Q: The target is a RidA family protein from Microvirga.

Target sequence: MTIVPPPLAPPLREINPPKWPSPRGYSHAMAGTGTFVFIGGQIATDNAGRVTTLGLVPQARQALRNLRTVLAEAGGAPEHIAQMTWYVLDIDHYRATLRELGLVYREIMGRHFPAMVLVEVTGLVEPAAVVEIAATAILPPGRPLPADGPPASELNFDAQNSSRLAKEARNE

Starting binder: DQEEELREIYRVVKKLYKKYKNDDDPKNRKFRERVRILYFTIKNLLESDMEVSEELFDDIVDEAAELVKED

Modelled complex:
């Protein structure tokens, strides 16, 4: 059985002052209504809960994958992220790897650039971690949260984009 | 063979970790952080059942060598 999530209501509204330079890789604000999902800080833990990668770029990749996993458990997708905060141990290393980090971000989050904060910190709780990423998402109104952990495709959505979903249903 | 090499690197990095973990000199902060990160990364790998990719192993070797030179 192919389980396809229903079409989503329009995503958050990006807000950038029109007379300011265009931001690159973020938005100045995101606005929306719905259910708030507060996602705790994610680090580069593997499936056993250990940090086993070395370096900012590999750890950011894994931390973003972990964030996306938690978001999916809440019934969300990257376009629902309104704000994201990065805590890094070494801001100079971050500046030196912007291009690689941009490629990693796009691989996992696509073309969605939420309101963004990135700051240096003097420590993270996990001694092997070099980056921690937190986020807040807003799910569209009328989208129920998973009650007992069903697959995301079983979520009840009020809005639909039927063309893609109908294709999968017809293939049965 | 790779595990034996990783354990040898672990012993070297552990000595650096112990040497610097209580060093409060601000000039050593970034060096101390790099040692700590590498030490716990190797420790986590040795405590796991995962195979270490050749790329990750090479990165560990390179970082350990740099830390020894900078010590």
């Amino acid at each position: 059985m192919t389980i396809v999530p229903p079409p989503l209501a329009p995503p958050l509204r990006e807000i950038n002052p029109p007379k300011w330079p265009s931001p690159r890789g973020y938005s100045h604000a995101m606005a929306g209504t719905g259910t708030f999902v507060f996602i705790g800080g994610q680090i580069a833990t593997d499936n056993a809960g250990r940090v086993t990668t070395l370096g900012l770029v590999p750890q950011a990749r894994q931390a973003l994958r972990n964030l996306r996993t938690v978001l999916a458990e809440a019934g969300g997708a990257p376009e629902h992220i309104a704000q994201m905060t990065w805590y890094v141990l070494d801001i100079d290393h971050y500046r030196a790897t912007l291009r690689e980090l941009g490629l990693v971000y796009r691989e996992i989050m696509g073309r969605h650039f939420p309101a963004m904060v990135l700051v240096e910190v003097t420590g993270l709780v996990e001694p092997a971690a070099v980056v921690e990423i937190a986020a807040t998402a807003i799910l569209p109104p009328g989208r129920p949260l998973p009650a007992d952990g069903p697959p995301a495709s079983e979520l009840n959505f009020d809005a639909q984009n039927s063309s893609r979903l109908a294709k999968e249903a017809r293939n049965e | 063979d790779q595990e034996e090499e990783l354990r040898e690197i672990y012993r070297v990095v552990k000595k650096l970790y112990k040497k610097y973990k209580n060093d409060d000199d601000p000039k050593n902060r970034k060096f101390r952080e790099r040692v700590r990160i590498l030490y716990f990364t190797i420790k986590n790998l040795l405590e796991s059942d995962m195979e270490v990719s050749e790329e990750l192993f090479d990165d560990i070797v390179d970082e350990a060598a740099e830390l020894v030179k900078e010590d």

The structures and binding effects discussed here are all computed predictions rather than measurements.

What happens when the binder takes F40V and D59L together?

A: The variant is expected to be a far weaker binder and is dropped. In the parent sequence, Phe40 on the second helix rests against the target's Pro127 and Ala128, while Asp59 on the third helix only grazes the target's Leu54. The variant cannot be placed reliably, so its contacts are unknown. Losing the broad aromatic ring may matter, but either substitution could be responsible.

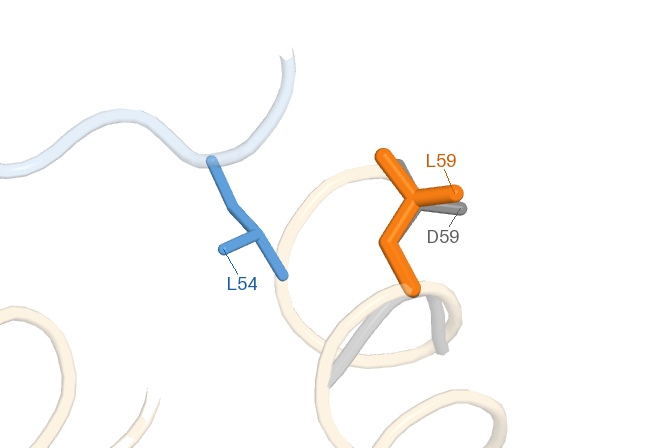
D59L near the target's Leu54, with the variant laid onto the earlier pose, the old side chain gray, the new one orange and target residues blue. Each close-up shows one of several predicted models, with close polar atoms joined by dashes; a bond that most other predictions lack is treated as absent in the text.

Q: What about R36I, on the second helix?

A: It comes out far behind in the prediction and is discarded. The binder's Arg36 lies against the target's Pro127 and hydrogen-bonds to its backbone. Isoleucine is shorter and its side chain cannot donate that bond, which may be why no dependable binding arrangement emerges.

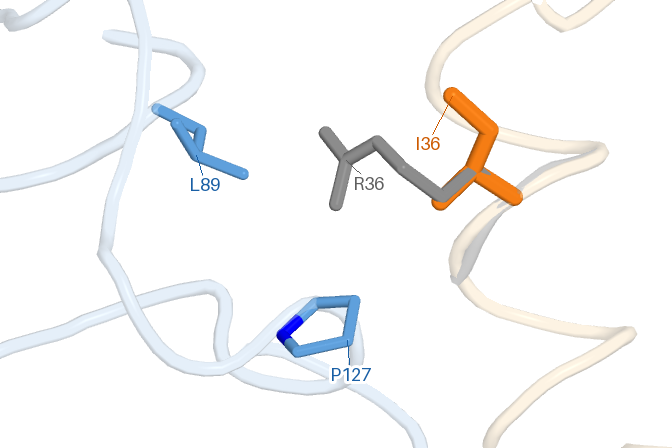
R36I beside the target's Leu89 and Pro127, with the variant laid onto the earlier pose.

Q: And I60L, on the third helix?

A: Predicted binding is essentially unchanged, so the parent sequence stays. Both side chains just brush the target's Leu54, as might be expected of similarly sized hydrophobic residues at the edge of an interface. Elsewhere, the binder's Glu33 comes close to the target's Asp90, putting two negative charges together.

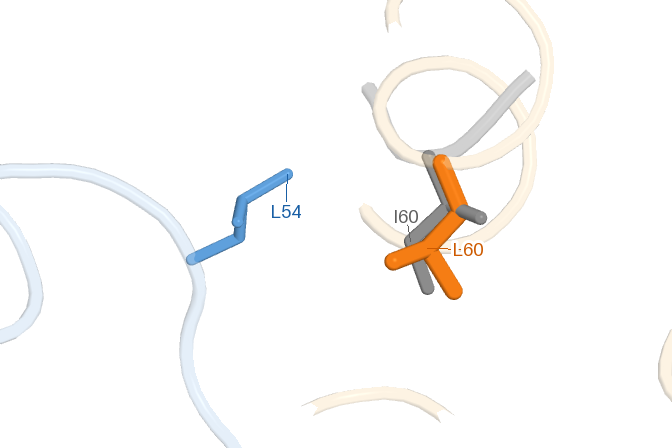
I60L next to the target's Leu54.

Q: How does L56F fare, on the same helix?

A: This substitution is predicted to weaken binding and is not kept. The binder's Leu56 only skims the target's Thr52 and Leu54, whereas phenylalanine presses against both and against Thr53. The binder's Lys30 also gains a salt bridge to the target's Glu120. These added contacts do not explain the decline, and they show that touching more of the target need not help.

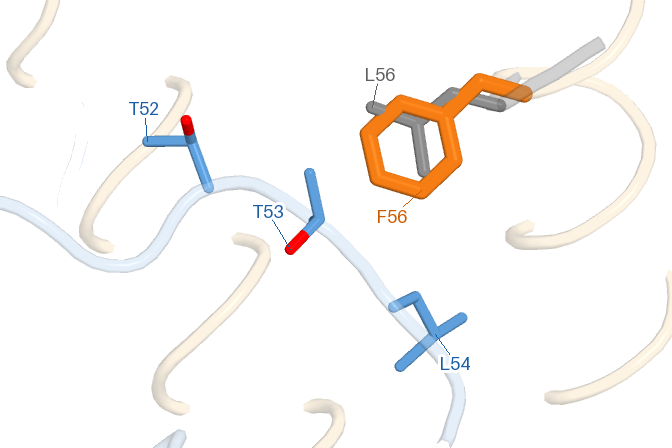
L56F alongside the target's Thr52, Thr53 and Leu54.

Q: What do N28L and E33Q do as a pair?

A: The modelled interface improves, and this variant becomes the parent sequence. Binder position 28, in a loop, makes no lasting target contact as either residue. On the second helix, Glu33 hardly reaches the target's Leu89 and Thr122, but Gln33 settles against Leu89, as does the binder's Ile37. Removing a negative charge near the target's Asp90 is a plausible benefit, though the two substitutions cannot be credited separately.

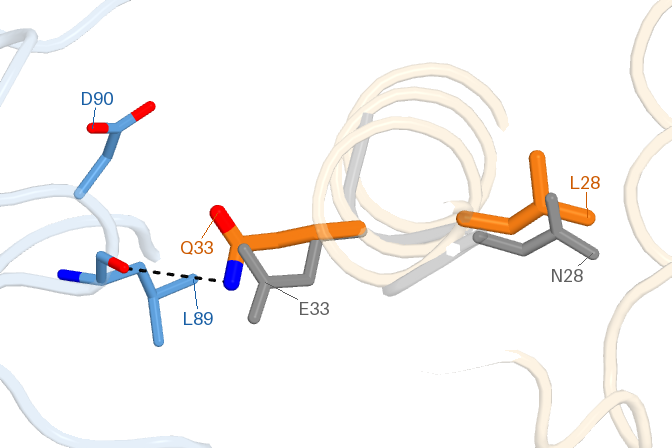
E33Q and N28L, with the target's Leu89 and Asp90 drawn and the old binder laid onto the new pose.

Q: What follows from K30M together with Q33E?

A: Binding is predicted to weaken sharply, and neither substitution is retained. Lys30, on the binder's second helix, forms salt bridges with the target's Asp90 and Asp92; methionine merely leans on Asp90. Glu33 returns to faint contact with the target's Leu89 and Thr122. The binder's Ile37 also loses the target's Leu89, and its Thr41 loses Leu54. Removing a positive charge while adding a negative one probably suits this acidic patch poorly, but the share of each is unclear.

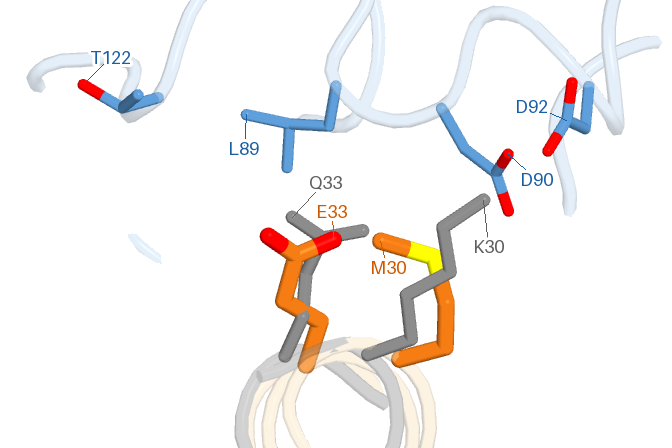
K30M and Q33E among the target's Leu89, Asp90, Asp92 and Thr122.

Q: What is the effect of I37V, on the second helix?

A: The variant is expected to be a stronger binder and takes over as the parent sequence. The binder's Ile37 touches the target's Leu89 and Val130, while valine keeps only Val130. The binder's Gln33 also leaves Leu89 and forms a hydrogen bond to the backbone of the target's Thr122. The smaller side chain may let the helix sit in a way that permits this bond.

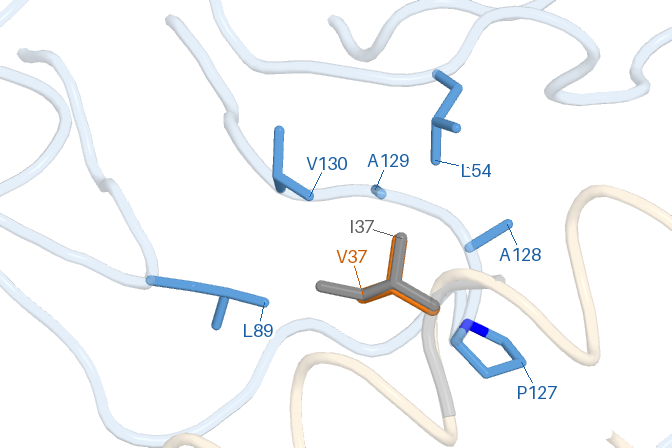
I37V surrounded by the target's Leu54, Leu89, Pro127, Ala128, Ala129 and Val130.

Q: And K30D by itself?

A: It comes out behind in the prediction, so Lys30 stays. The binder's lysine lies against the target's Asp90 and pairs with the charges of Asp90 and Asp92. Aspartate holds no stable target contact, and the bond from the binder's Gln33 to the target's Thr122 disappears too. A short, negative side chain is probably repelled where a long, positive one is attracted.

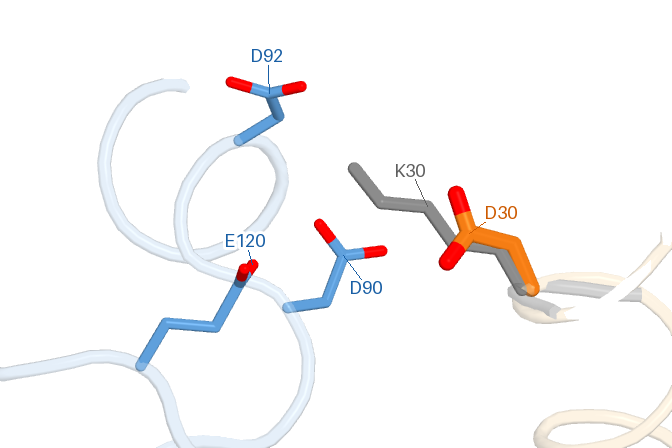
K30D near the target's Asp90, Asp92 and Glu120.

Q: What does F40H do?

A: The modelled interface holds about level, and the parent sequence is unchanged. Histidine covers the target's Pro127 and Ala128 just as the binder's Phe40 does. This suggests that a flat ring can serve here even when it is smaller and more polar.

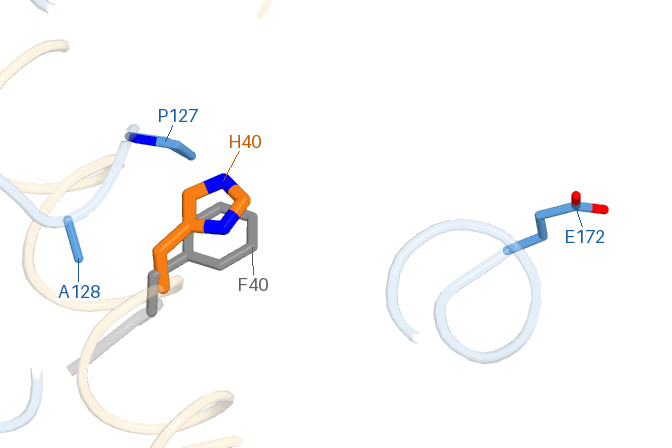
F40H with the target's Pro127, Ala128 and Glu172.

Q: How about combining K30I and L56M?

A: The variant is expected to be a weaker binder and is set aside. The binder's Ile30 still touches the target's Asp90 but cannot form lysine's salt bridges with Asp90 and Asp92. Met56 rests on the target's Thr53, where Leu56 only skirts Thr52 and Leu54, and the binder's Arg29 gains a hydrogen bond to the backbone of the target's Leu89. Lost charge pairing would fit the other results at position 30, although Met56 may contribute as well.

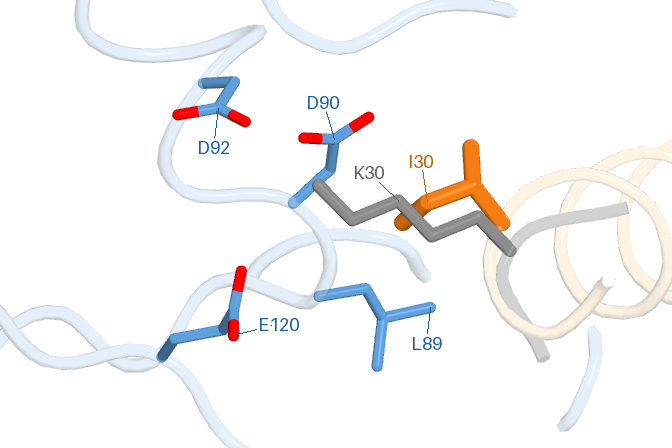
K30I near the target's Leu89, Asp90, Asp92 and Glu120.

Q: What about K21R, on the first helix?

A: The prediction puts it roughly even with the parent sequence, and it is not adopted. The binder's Lys21 has only a glancing contact with the target's Glu172, and arginine has no persistent partner. Meanwhile, contact with the target's Arg50 passes from the binder's Ser48 to its Asn44. Position 21 seems peripheral, and the substitution preserves its charge.

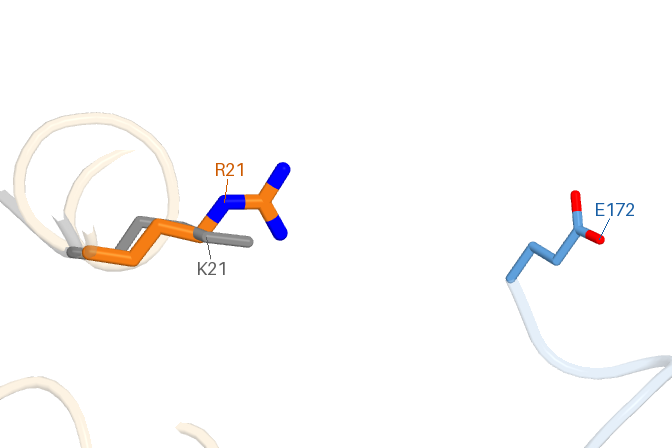
K21R and the target's Glu172.

Q: How does F40Y compare?

A: Predicted binding stays much the same, so the binder keeps Phe40. Tyrosine lies over the same target residues, Pro127 and Ala128, with no evident gain from its hydroxyl group. As with histidine, the ring appears to be what counts.

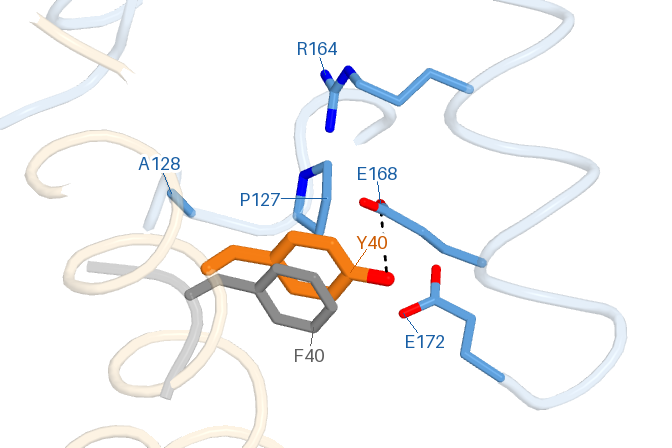
F40Y with the target's Pro127, Ala128, Arg164, Glu168 and Glu172.

Q: And T41V, on the second helix?

A: This substitution is predicted to strengthen binding and enters the parent sequence. The binder's Thr41 touches the target's Leu54, and valine reaches both Leu54 and Ala128. The binder's Val37 also gains Ala128, while its Asn44 replaces Ser48 against the target's Arg50. Valine has nearly the shape of threonine, with a methyl in place of the hydroxyl, which probably suits these nonpolar neighbors better.

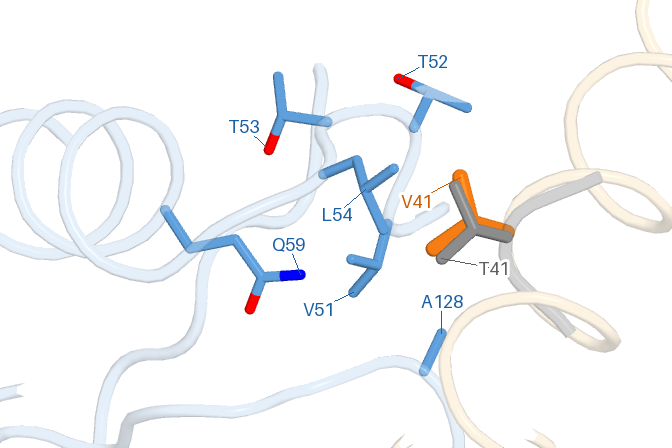
T41V amid the target's Val51, Thr52, Thr53, Leu54, Gln59 and Ala128.

Q: What happens with N44L, a turn further along?

A: The modelled interface deteriorates greatly, and Asn44 is retained. The binder's asparagine lies against the target's Arg50 and hydrogen-bonds to the backbone of Val51. Leucine touches Arg50 and Thr52 but cannot make that bond. The binder's Gln33 regains the target's Leu89, yet the extra nonpolar contact apparently cannot make up for leaving a backbone group without its partner.

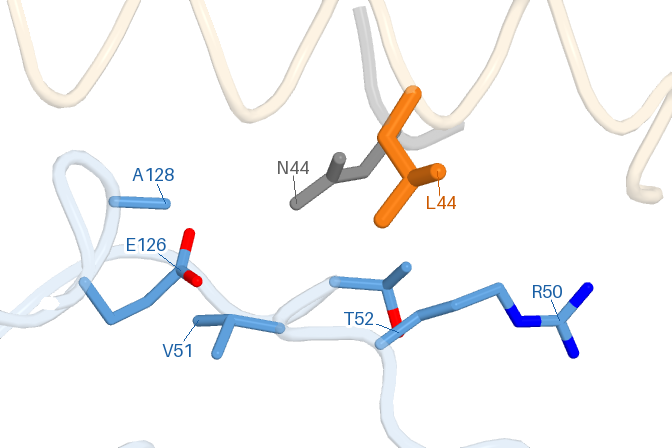
N44L beside the target's Arg50, Val51, Thr52, Glu126 and Ala128.

Q: What does I60W do?

A: The variant comes out far behind in the prediction and is dropped. Tryptophan bears on the target's Leu54, which the binder's Ile60 scarcely meets, but the binder's Val41 loses the target's Ala128. Since leucine is tolerated at position 60, bulk is the likely problem: the large ring may disturb how the neighboring helix sits.

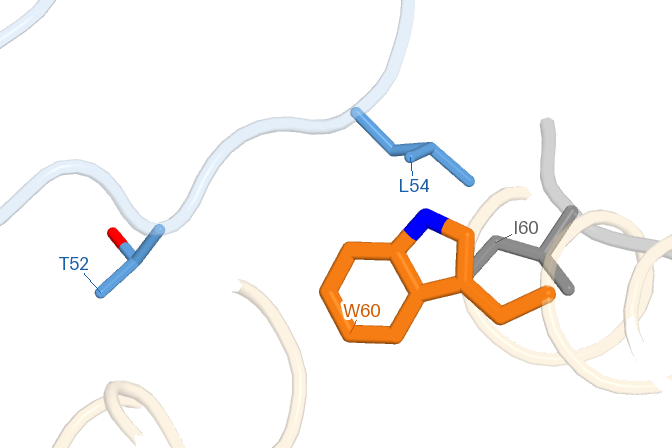
I60W next to the target's Thr52 and Leu54.

Q: Which design is best overall?

A: The one carrying N28L, E33Q, I37V and T41V. It is expected to be a far stronger binder than the starting design, and its interface is predicted with confidence.

Final sequence: DQEEELREIYRVVKKLYKKYKNDDDPKLRKFRQRVRVLYFVIKNLLESDMEVSEELFDDIVDEAAELVKED

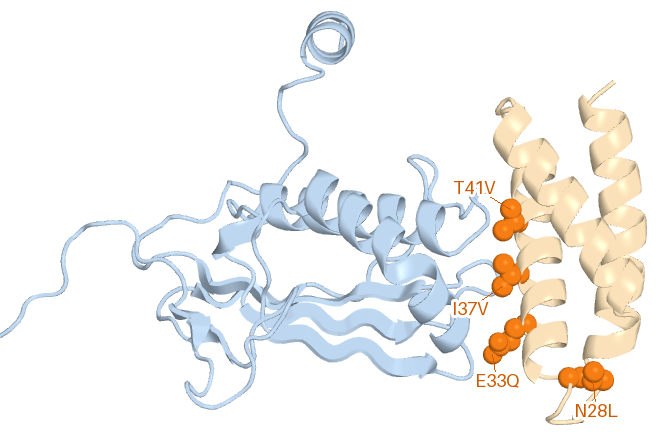
The whole final complex, with the target pale blue, the binder pale orange and side chains that differ from the start as orange spheres.

Q: What does this target want from a binder?

A: The predictions favor an interface carried by the binder's second helix. At one end, positive side chains meet an acidic patch: in the final design, Lys30 pairs with the target's Asp90 and Glu120, and Arg29 also pairs with Glu120. Neutral, polar Gln33 bonds to the backbone of the target's Thr122.

In the middle, they favor compact nonpolar residues, with the binder's Val37 against the target's Ala128 and Val130, Val41 against Leu54 and Ala128, and Leu38 against Leu54. The target's Pro127 is met by the binder's Arg36 and by a ring at position 40, where phenylalanine, histidine and tyrosine do about equally well. At the far end, the binder's Asn44 bonds to the backbone of the target's Val51, while Leu45 and the loop residue Met50 cover the target's Thr52.

The predictions argue against losing the positive charge at binder position 30, placing acidic residues near the target's Asp90, trading the binder's Arg36 or Asn44 for aliphatic residues, and adding bulky rings at binder positions 56 and 60.